# Shaping a minibinder against an acyl carrier protein

One lysine on the target, an acyl carrier protein from Cytophagales, offered a binder several things at once: a charge to pair with, a hydrogen bond donor and a long carbon chain to lie against.

Target sequence: MKTITNMKKAIGVFRTYGIPLTGKKKQAHFYRELQMDKIFVDGLVYELENELDRVLTDDTATRVETPSELLEELLTA

Starting minibinder, 79 residues: MSEDDIEVEVFSLKNGEKIVVFEVEDVVRGVLVDKNGNILDHDDVSPELLEKFGILRFAKNEKELKKLAFEAIVSVFVQ

The predicted pose of the binder on its target:
Amino acid sequence: MKTITNMKKAIGVFRTYGIPLTGKKKQAHFYRELQMDKIFVDGLVYELENELDRVLTDDTATRVETPSELLEELLTA
Amino acid sequence: MSEDDIEVEVFSLKNGEKIVVFEVEDVVRGVLVDKNGNILDHDDVSPELLEKFGILRFAKNEKELKKLAFEAIVSVFVQ
Repeated sequence: MKTITNMKKAIGVFRTYGIPLTGKKKQAHFYRELQMDKIFVDGLVYELENELDRVLTDDTATRVETPSELLEELLTA
Repeated sequence: MSEDDIEVEVFSLKNGEKIVVFEVEDVVRGVLVDKNGNILDHDDVSPELLEKFGILRFAKNEKELKKLAFEAIVSVFVQ
């Protein structure tokens, strides 16, 4: 239940940033394909961390480049 | 409702579990499966659809898991 609930919360946050998680955009590169500024990606990560009550390490946060990669880090454990 | 209105996505977790997420009738729904396709948890999934999701055990990879989930969802909502 908590994992699915957290995924539903994450879908909501991504939608406020204009990123539908169904379909091809889950694999889209934040900077190259979605053309987001780093400030907006940092904001997205921050909101997800708050909504899911998680904190990513700086190394992990810098390394993730797609929505799927970000969600894999946030929803595992 | 048509098949075109149904979108399904699969997200893989580090522990080998997967989440199948779909939105039908404006409700985001999900099922959590283990690496073999056995259902571990679900949210907003009817007993009828849950029974149909038994076929997820036959998926050999993420692409097949998505395809089988789509077929089960269509069988419940498109008829």

That lysine, K26, met the binder's first strand, while the next two strands and a loop faced the target's N-terminal region. All structures and outcomes here were computed, with no affinity measurements behind them.

## Trial 1: The loop by the N-terminus

The edits were D to E at position 41 and D to P at position 43. Both aspartates touched target M1 and I4; D41 also hydrogen-bonded to the M1 backbone, and D43 formed a salt bridge with target K8.

The pair was predicted to strengthen binding and gave the current lead. E41 hydrogen-bonded to target T3 and the backbones of T3 and I4, while P43 kept the packing without the salt bridge. Glutamate's extra carbon may have helped it reach the start of the helix, where exposed amides welcome a negative charge.

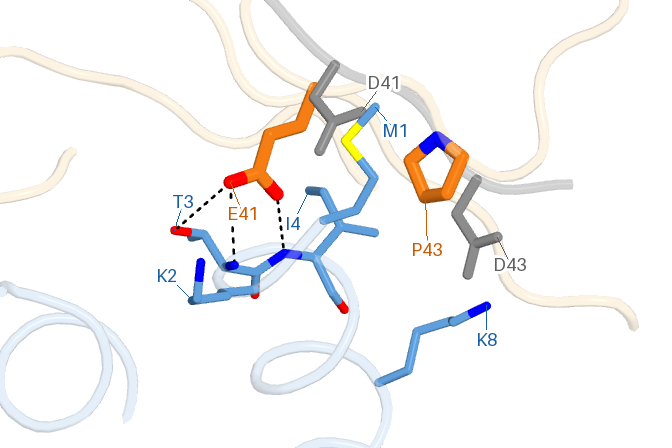
D to E at position 41 and D to P at position 43, with old side chains gray, new ones orange and target M1, T3, I4 and K8 blue. Here and below, any dashes link polar atoms that lie close in one sampled model; the text counts only contacts that most of the models share.

## Trial 2: Across the strands

This trial combined L to S at position 13, V to F at position 21 and V to L at position 31. L13 had touched target E72, V21 lay against target M7 and I11, and V31 grazed target I4.

The variant came out behind in the prediction. S13 shifted to target T76, F21 traded I11 for target T22, and L31 stayed peripheral. Binder E41 also lost its bond to the target's T3 side chain, which may have contributed.

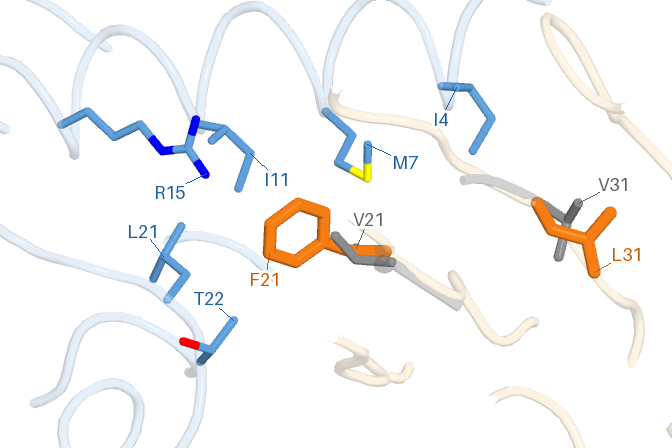
V to F at position 21 and V to L at position 31, near target I4, M7, I11 and T22.

## Trial 3: A glutamate and a glycine

Next came E to N at position 7 and G to H at position 30. E7 had rested on target T22, and G30 skimmed target I4 and M7.

These edits were predicted to be very damaging, and no reliable bound arrangement emerged. Histidine may not have fitted where glycine sat, though neither edit was tested alone.

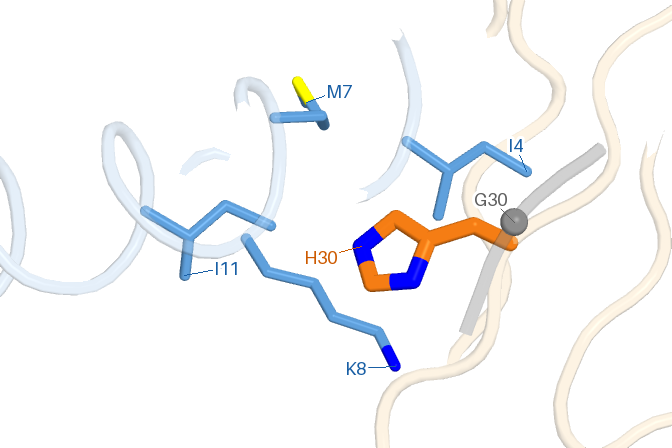
G to H at position 30, facing target I4, M7, K8 and I11.

## Trial 4: Exchanging polarity

L to Q at position 32 accompanied E to L at position 41. Both old residues had packed against target T3 and I4, with E41 adding hydrogen bonds.

The modelled interaction got weaker. Q32 touched only T3, and L41 only target M1. A leucine side chain cannot accept hydrogen bonds, a plausible cost alongside the lost packing on I4.

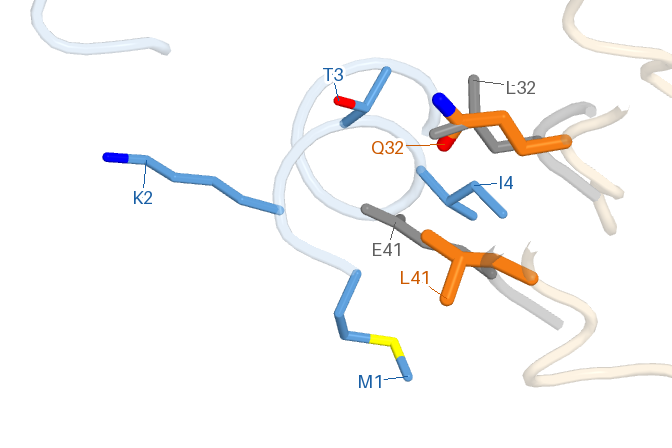
L to Q at position 32 and E to L at position 41, beside target M1 through I4.

## Trial 5: The first strand

The edits were E to G at position 9 and F to I at position 11. E9 had paired with target K26 and touched T22, while F11 spanned target L21, K26, S68, L71 and E72.

The combination was expected to reduce affinity. G9 made no lasting contact, I11 on the binder reached only L71, and binder V10 and S12 lost their backbone hydrogen bonds to the target. The strand had probably loosened.

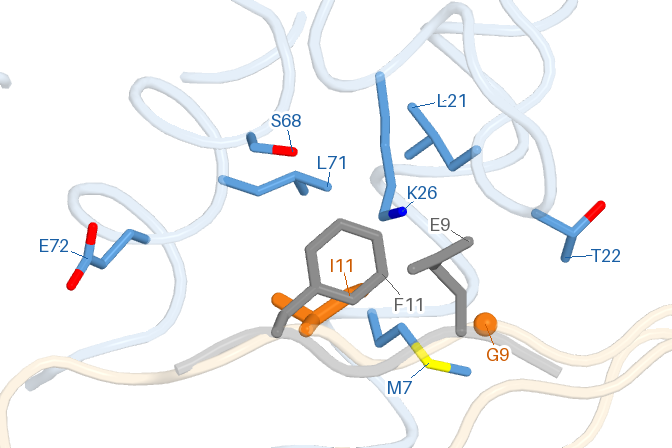
E to G at position 9 and F to I at position 11, with target T22, K26 and L71.

## Trial 6: A hydroxyl and a shorter acid

F to Y at position 11 came with E to D at position 41. F11 had sat between target L21 and L71, and E41 had bonded to target T3 and I4.

This pair was predicted to weaken binding. Y11 kept most of the ring's contacts and hydrogen-bonded to the L21 backbone, but D41 hardly reached the target. That suggested the shorter acid was the problem, without isolating it.

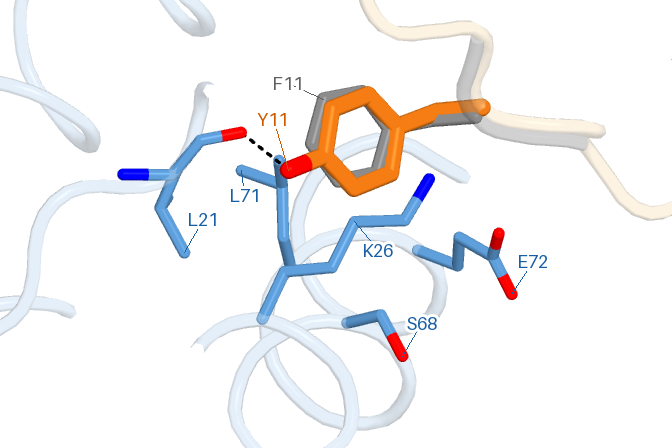
F to Y at position 11, among target L21, K26, S68, L71 and E72.

## Trial 7: Strands and loop together

The edits were V to S at position 10, I to F at position 19 and P to M at position 43. V10's backbone had bonded to target K26, I19 touched target T3 and M7, and P43 covered target M1 and I4.

The variant came out far behind in the prediction. S10 kept the bond, F19 met I4 and M7, and M43 met I4 and target K8. Binder V21 lost M7 and I11, and binder L32 lost I4, so the added bulk may have displaced neighbours.

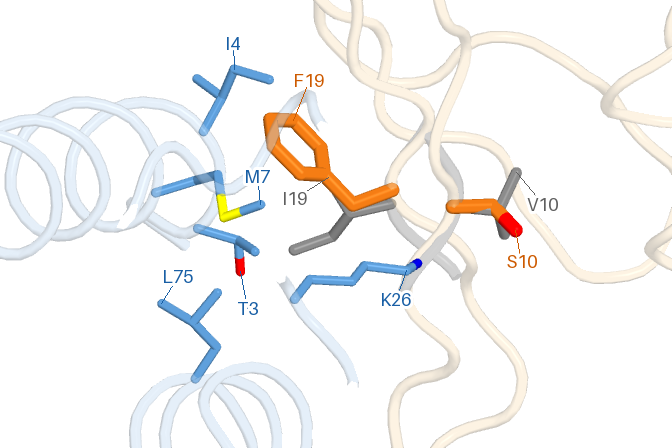
V to S at position 10 and I to F at position 19, with target T3, I4, M7 and K26.

## Trial 8: Smaller polar side chains

F to S at position 11 removed the ring lying against target L21 and L71, while E to N at position 62 replaced an acid that only brushed target K26.

The edits were predicted to be damaging. Neither new residue held a contact, and binder S12 and L13 let go of target E72. Serine was probably too small and polar for this patch.

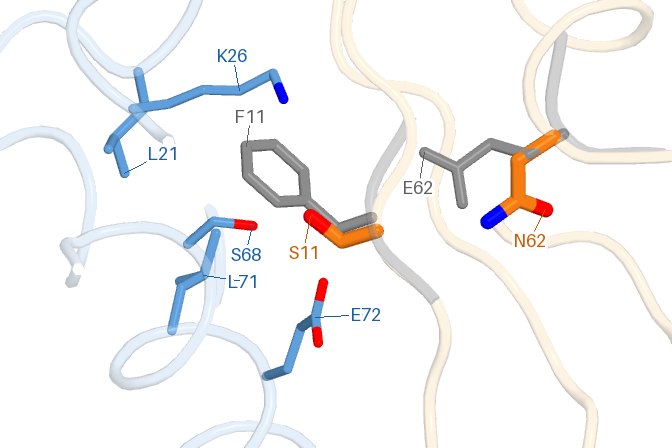
F to S at position 11 and E to N at position 62, near target L21, K26 and L71.

## Trial 9: Two rings

This trial made L to H at position 13 and E to Y at position 41. L13 had leaned on target E72, and E41 had bonded to target T3 and I4.

The modelled interaction got much weaker. H13 hydrogen-bonded to T3, but Y41 merely packed against target M1 and I4. Binder L32 lost its packing, and binder K14 its salt bridge to target E73. Losing the acid at the helix tip was again a likely factor.

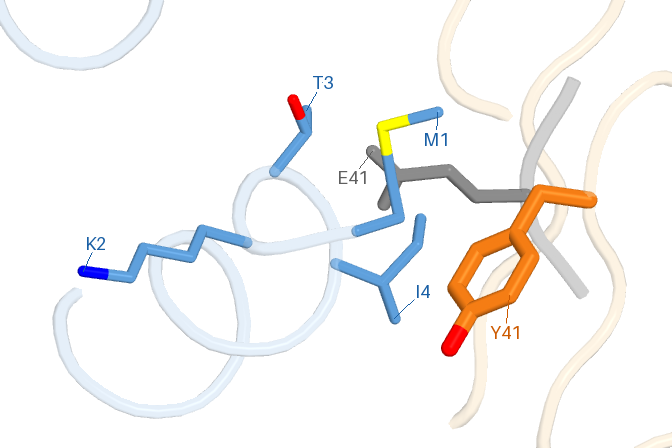
E to Y at position 41, beside target M1 through I4.

## Trial 10: Redistributing bulk

F to L at position 11 was paired with V to W at position 21. F11 had reached from target L21 to E72, and V21 had touched target M7 and I11.

The pair was predicted to be tolerated, with no clear change, so the current lead stayed. L11 kept only target S68 and L71, while W21 retained valine's partners and added target L21 and T22. Tryptophan may have covered surface that the smaller leucine vacated.

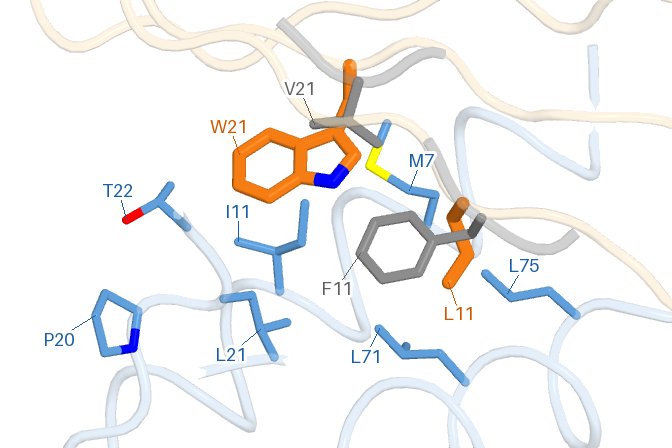
F to L at position 11 and V to W at position 21, with target M7, I11, L21 and L71.

## Trial 11: Two acids and a proline

The edits were E to Q at position 9, E to S at position 23 and P to Y at position 43. E9 and E23 had formed salt bridges with target K26 and R15 respectively, and P43 lay on target M1 and I4.

They were expected to reduce affinity sharply, and the binder could not be placed with confidence. Removing both charge pairs was a plausible cause, although the tyrosine could also have interfered.

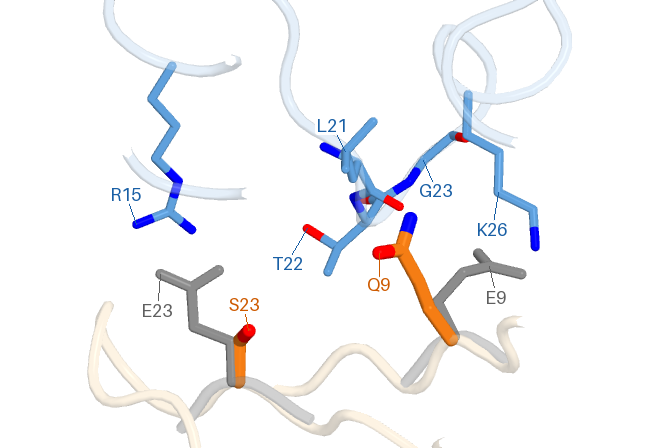
E to Q at position 9 and E to S at position 23, laid onto the earlier pose near target R15 and K26.

## Trial 12: Facing the first helix

V to R at position 21 joined L to F at position 32. V21 had contacted target M7 and I11, and L32 target T3 and I4.

The variant came out ahead in the prediction and became the current lead. Both residues kept those partners, and R21 added target T22 despite lying near the like charge of target R15. Binder E62 gained a salt bridge to target K26. Arginine's long carbon chain may have supplied useful packing, but the credit could not be divided.

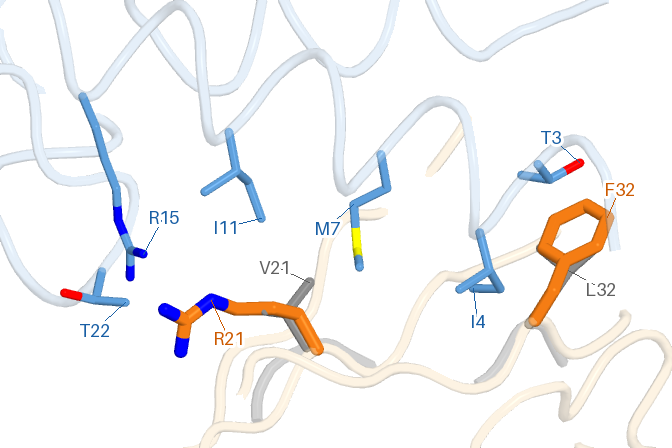
V to R at position 21 and L to F at position 32, with target I4, M7, I11, R15 and T22.

## Trial 13: The binder's tip and third strand

The edits were M to N at position 1 and V to L at position 28. The binder's M1 had no persistent contact, and V28 lightly touched target M7, K8, I11 and R15.

The pair was predicted to weaken binding greatly and gave no trustworthy pose. The old contacts did not explain so large an effect.

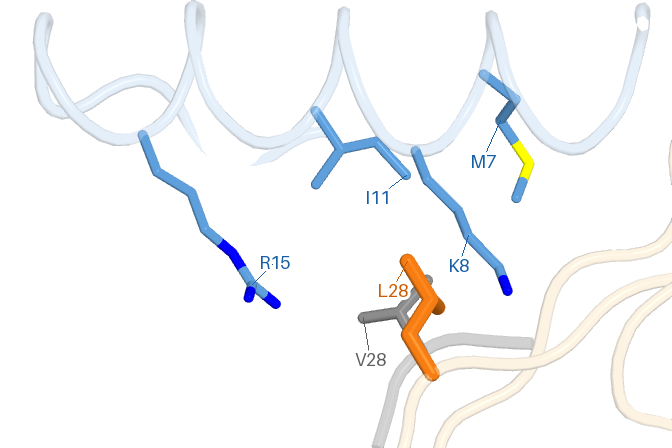
V to L at position 28, laid onto the earlier pose beside target M7, K8, I11 and R15.

## Trial 14: Replacing opposite charges

This trial combined L to N at position 13, R to V at position 29 and E to L at position 41. L13 had touched target E72 and L75, R29 grazed target M7 and K8, and E41 bonded to the target backbone from M1 to I4.

The result was predicted to be severely damaging, with no dependable placement of the binder. Loss of E41's hydrogen bonds was a reasonable suspect, given the earlier trials.

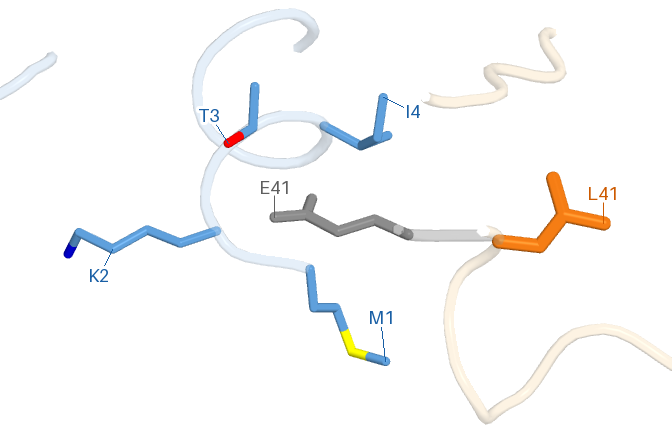
E to L at position 41, laid onto the earlier pose by target M1 through I4.

## Trial 15: Histidine and alanine

E to H at position 9 came with G to A at position 30. E9 had engaged target T22, G23 and K26, while G30 sat lightly against target I4 and M7.

The modelled interaction got far weaker, and its geometry was uncertain. Losing the acid opposite K26, crowding at position 30, or both could have been responsible.

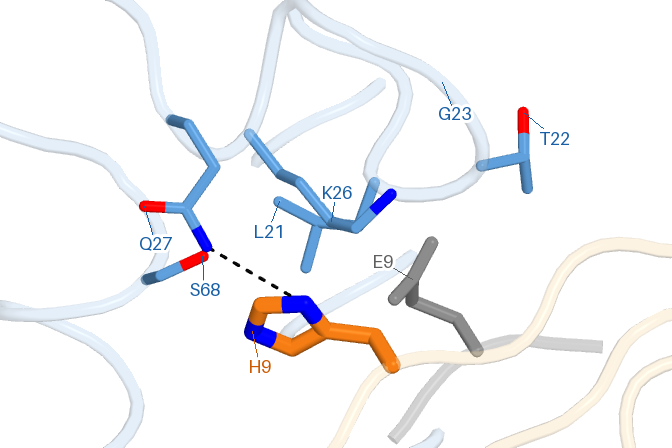
E to H at position 9, near target T22, G23 and K26.

## Trial 16: Leucines on the third strand

The edits were V to L at position 28, R to L at position 29 and F to L at position 32. V28 and R29 had made glancing contacts around target M7 and K8, and F32 rested on target T3 and I4.

The set was expected to enhance affinity and gave the new current lead. L28 packed against target K8 and I11 and made a backbone hydrogen bond to K8. L29 stayed marginal, and L32 kept the same partners. Closer packing and less positive charge near K8 may both have helped. L28 had also appeared in trial 13, so the accompanying edits evidently mattered.

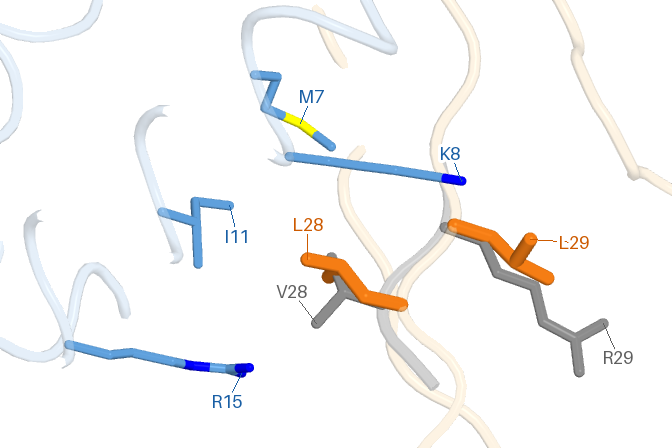
V to L at position 28 and R to L at position 29, facing target M7, K8, I11 and R15.

## Trial 17: Branched chains and a charge reversal

The edits were I to V at position 19, V to L at position 31 and K to E at position 67. I19 had touched target T3, I4 and M7, V31 skimmed I4, and K67 had no regular partner.

They were predicted to be tolerated, about level with the current lead, and were not kept. V19 lost T3 but held I4 and M7, while L31 and E67 stayed peripheral, which probably explained the similar result.

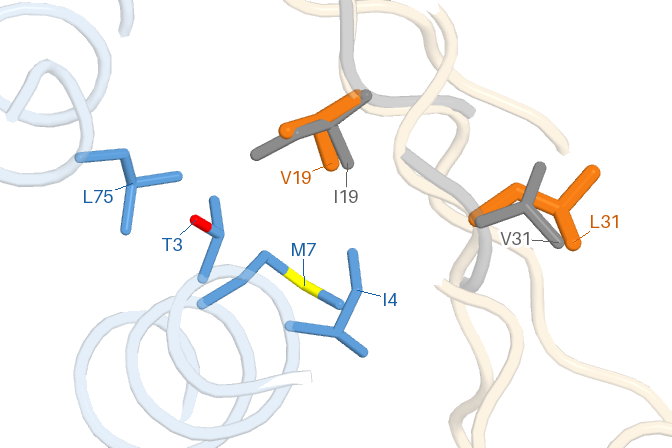
I to V at position 19 and V to L at position 31, near target T3, I4, M7 and L75.

## What this target wants

The best design came from trial 16 and finished far ahead of the start in the prediction, with a confidently modelled interface. It carried the new residues R21, L28, L29, E41 and P43.

Final sequence: MSEDDIEVEVFSLKNGEKIVRFEVEDVLLGVLVDKNGNILEHPDVSPELLEKFGILRFAKNEKELKKLAFEAIVSVFVQ

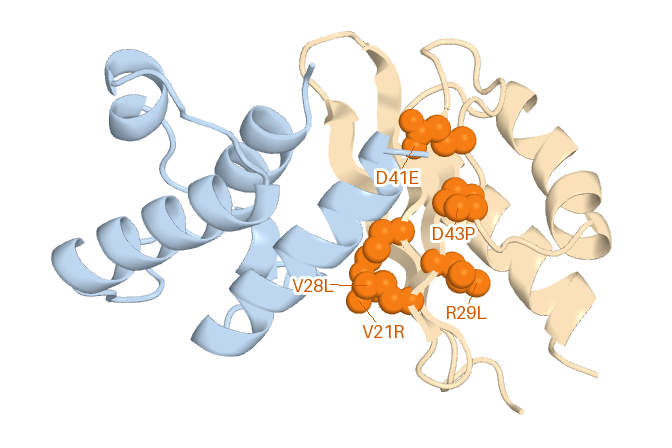
The final complex, with the target pale blue, the binder pale orange and side chains that differ from the start as orange spheres.

The predictions favored well-placed acids on the binder: E41 at the start of the target's first helix, E9 and E62 by target K26, E23 by target R15 and D44 by target K8. Between them they favored nonpolar packing, with binder F11 on target L21 and L71, and binder I19, L28, L32, P43 and the carbon chain of R21 along the target's N-terminal region. Leucine at position 11 was tolerated alongside tryptophan at position 21.

Because edits came in groups, the cautions remain inferences. The predictions went against designs that shortened or neutralized binder E41, removed the charge of E9, gave G30 a side chain, made L13 polar or put a ring at position 19. They favored acids long enough to reach their partners, around a closely fitted hydrophobic face.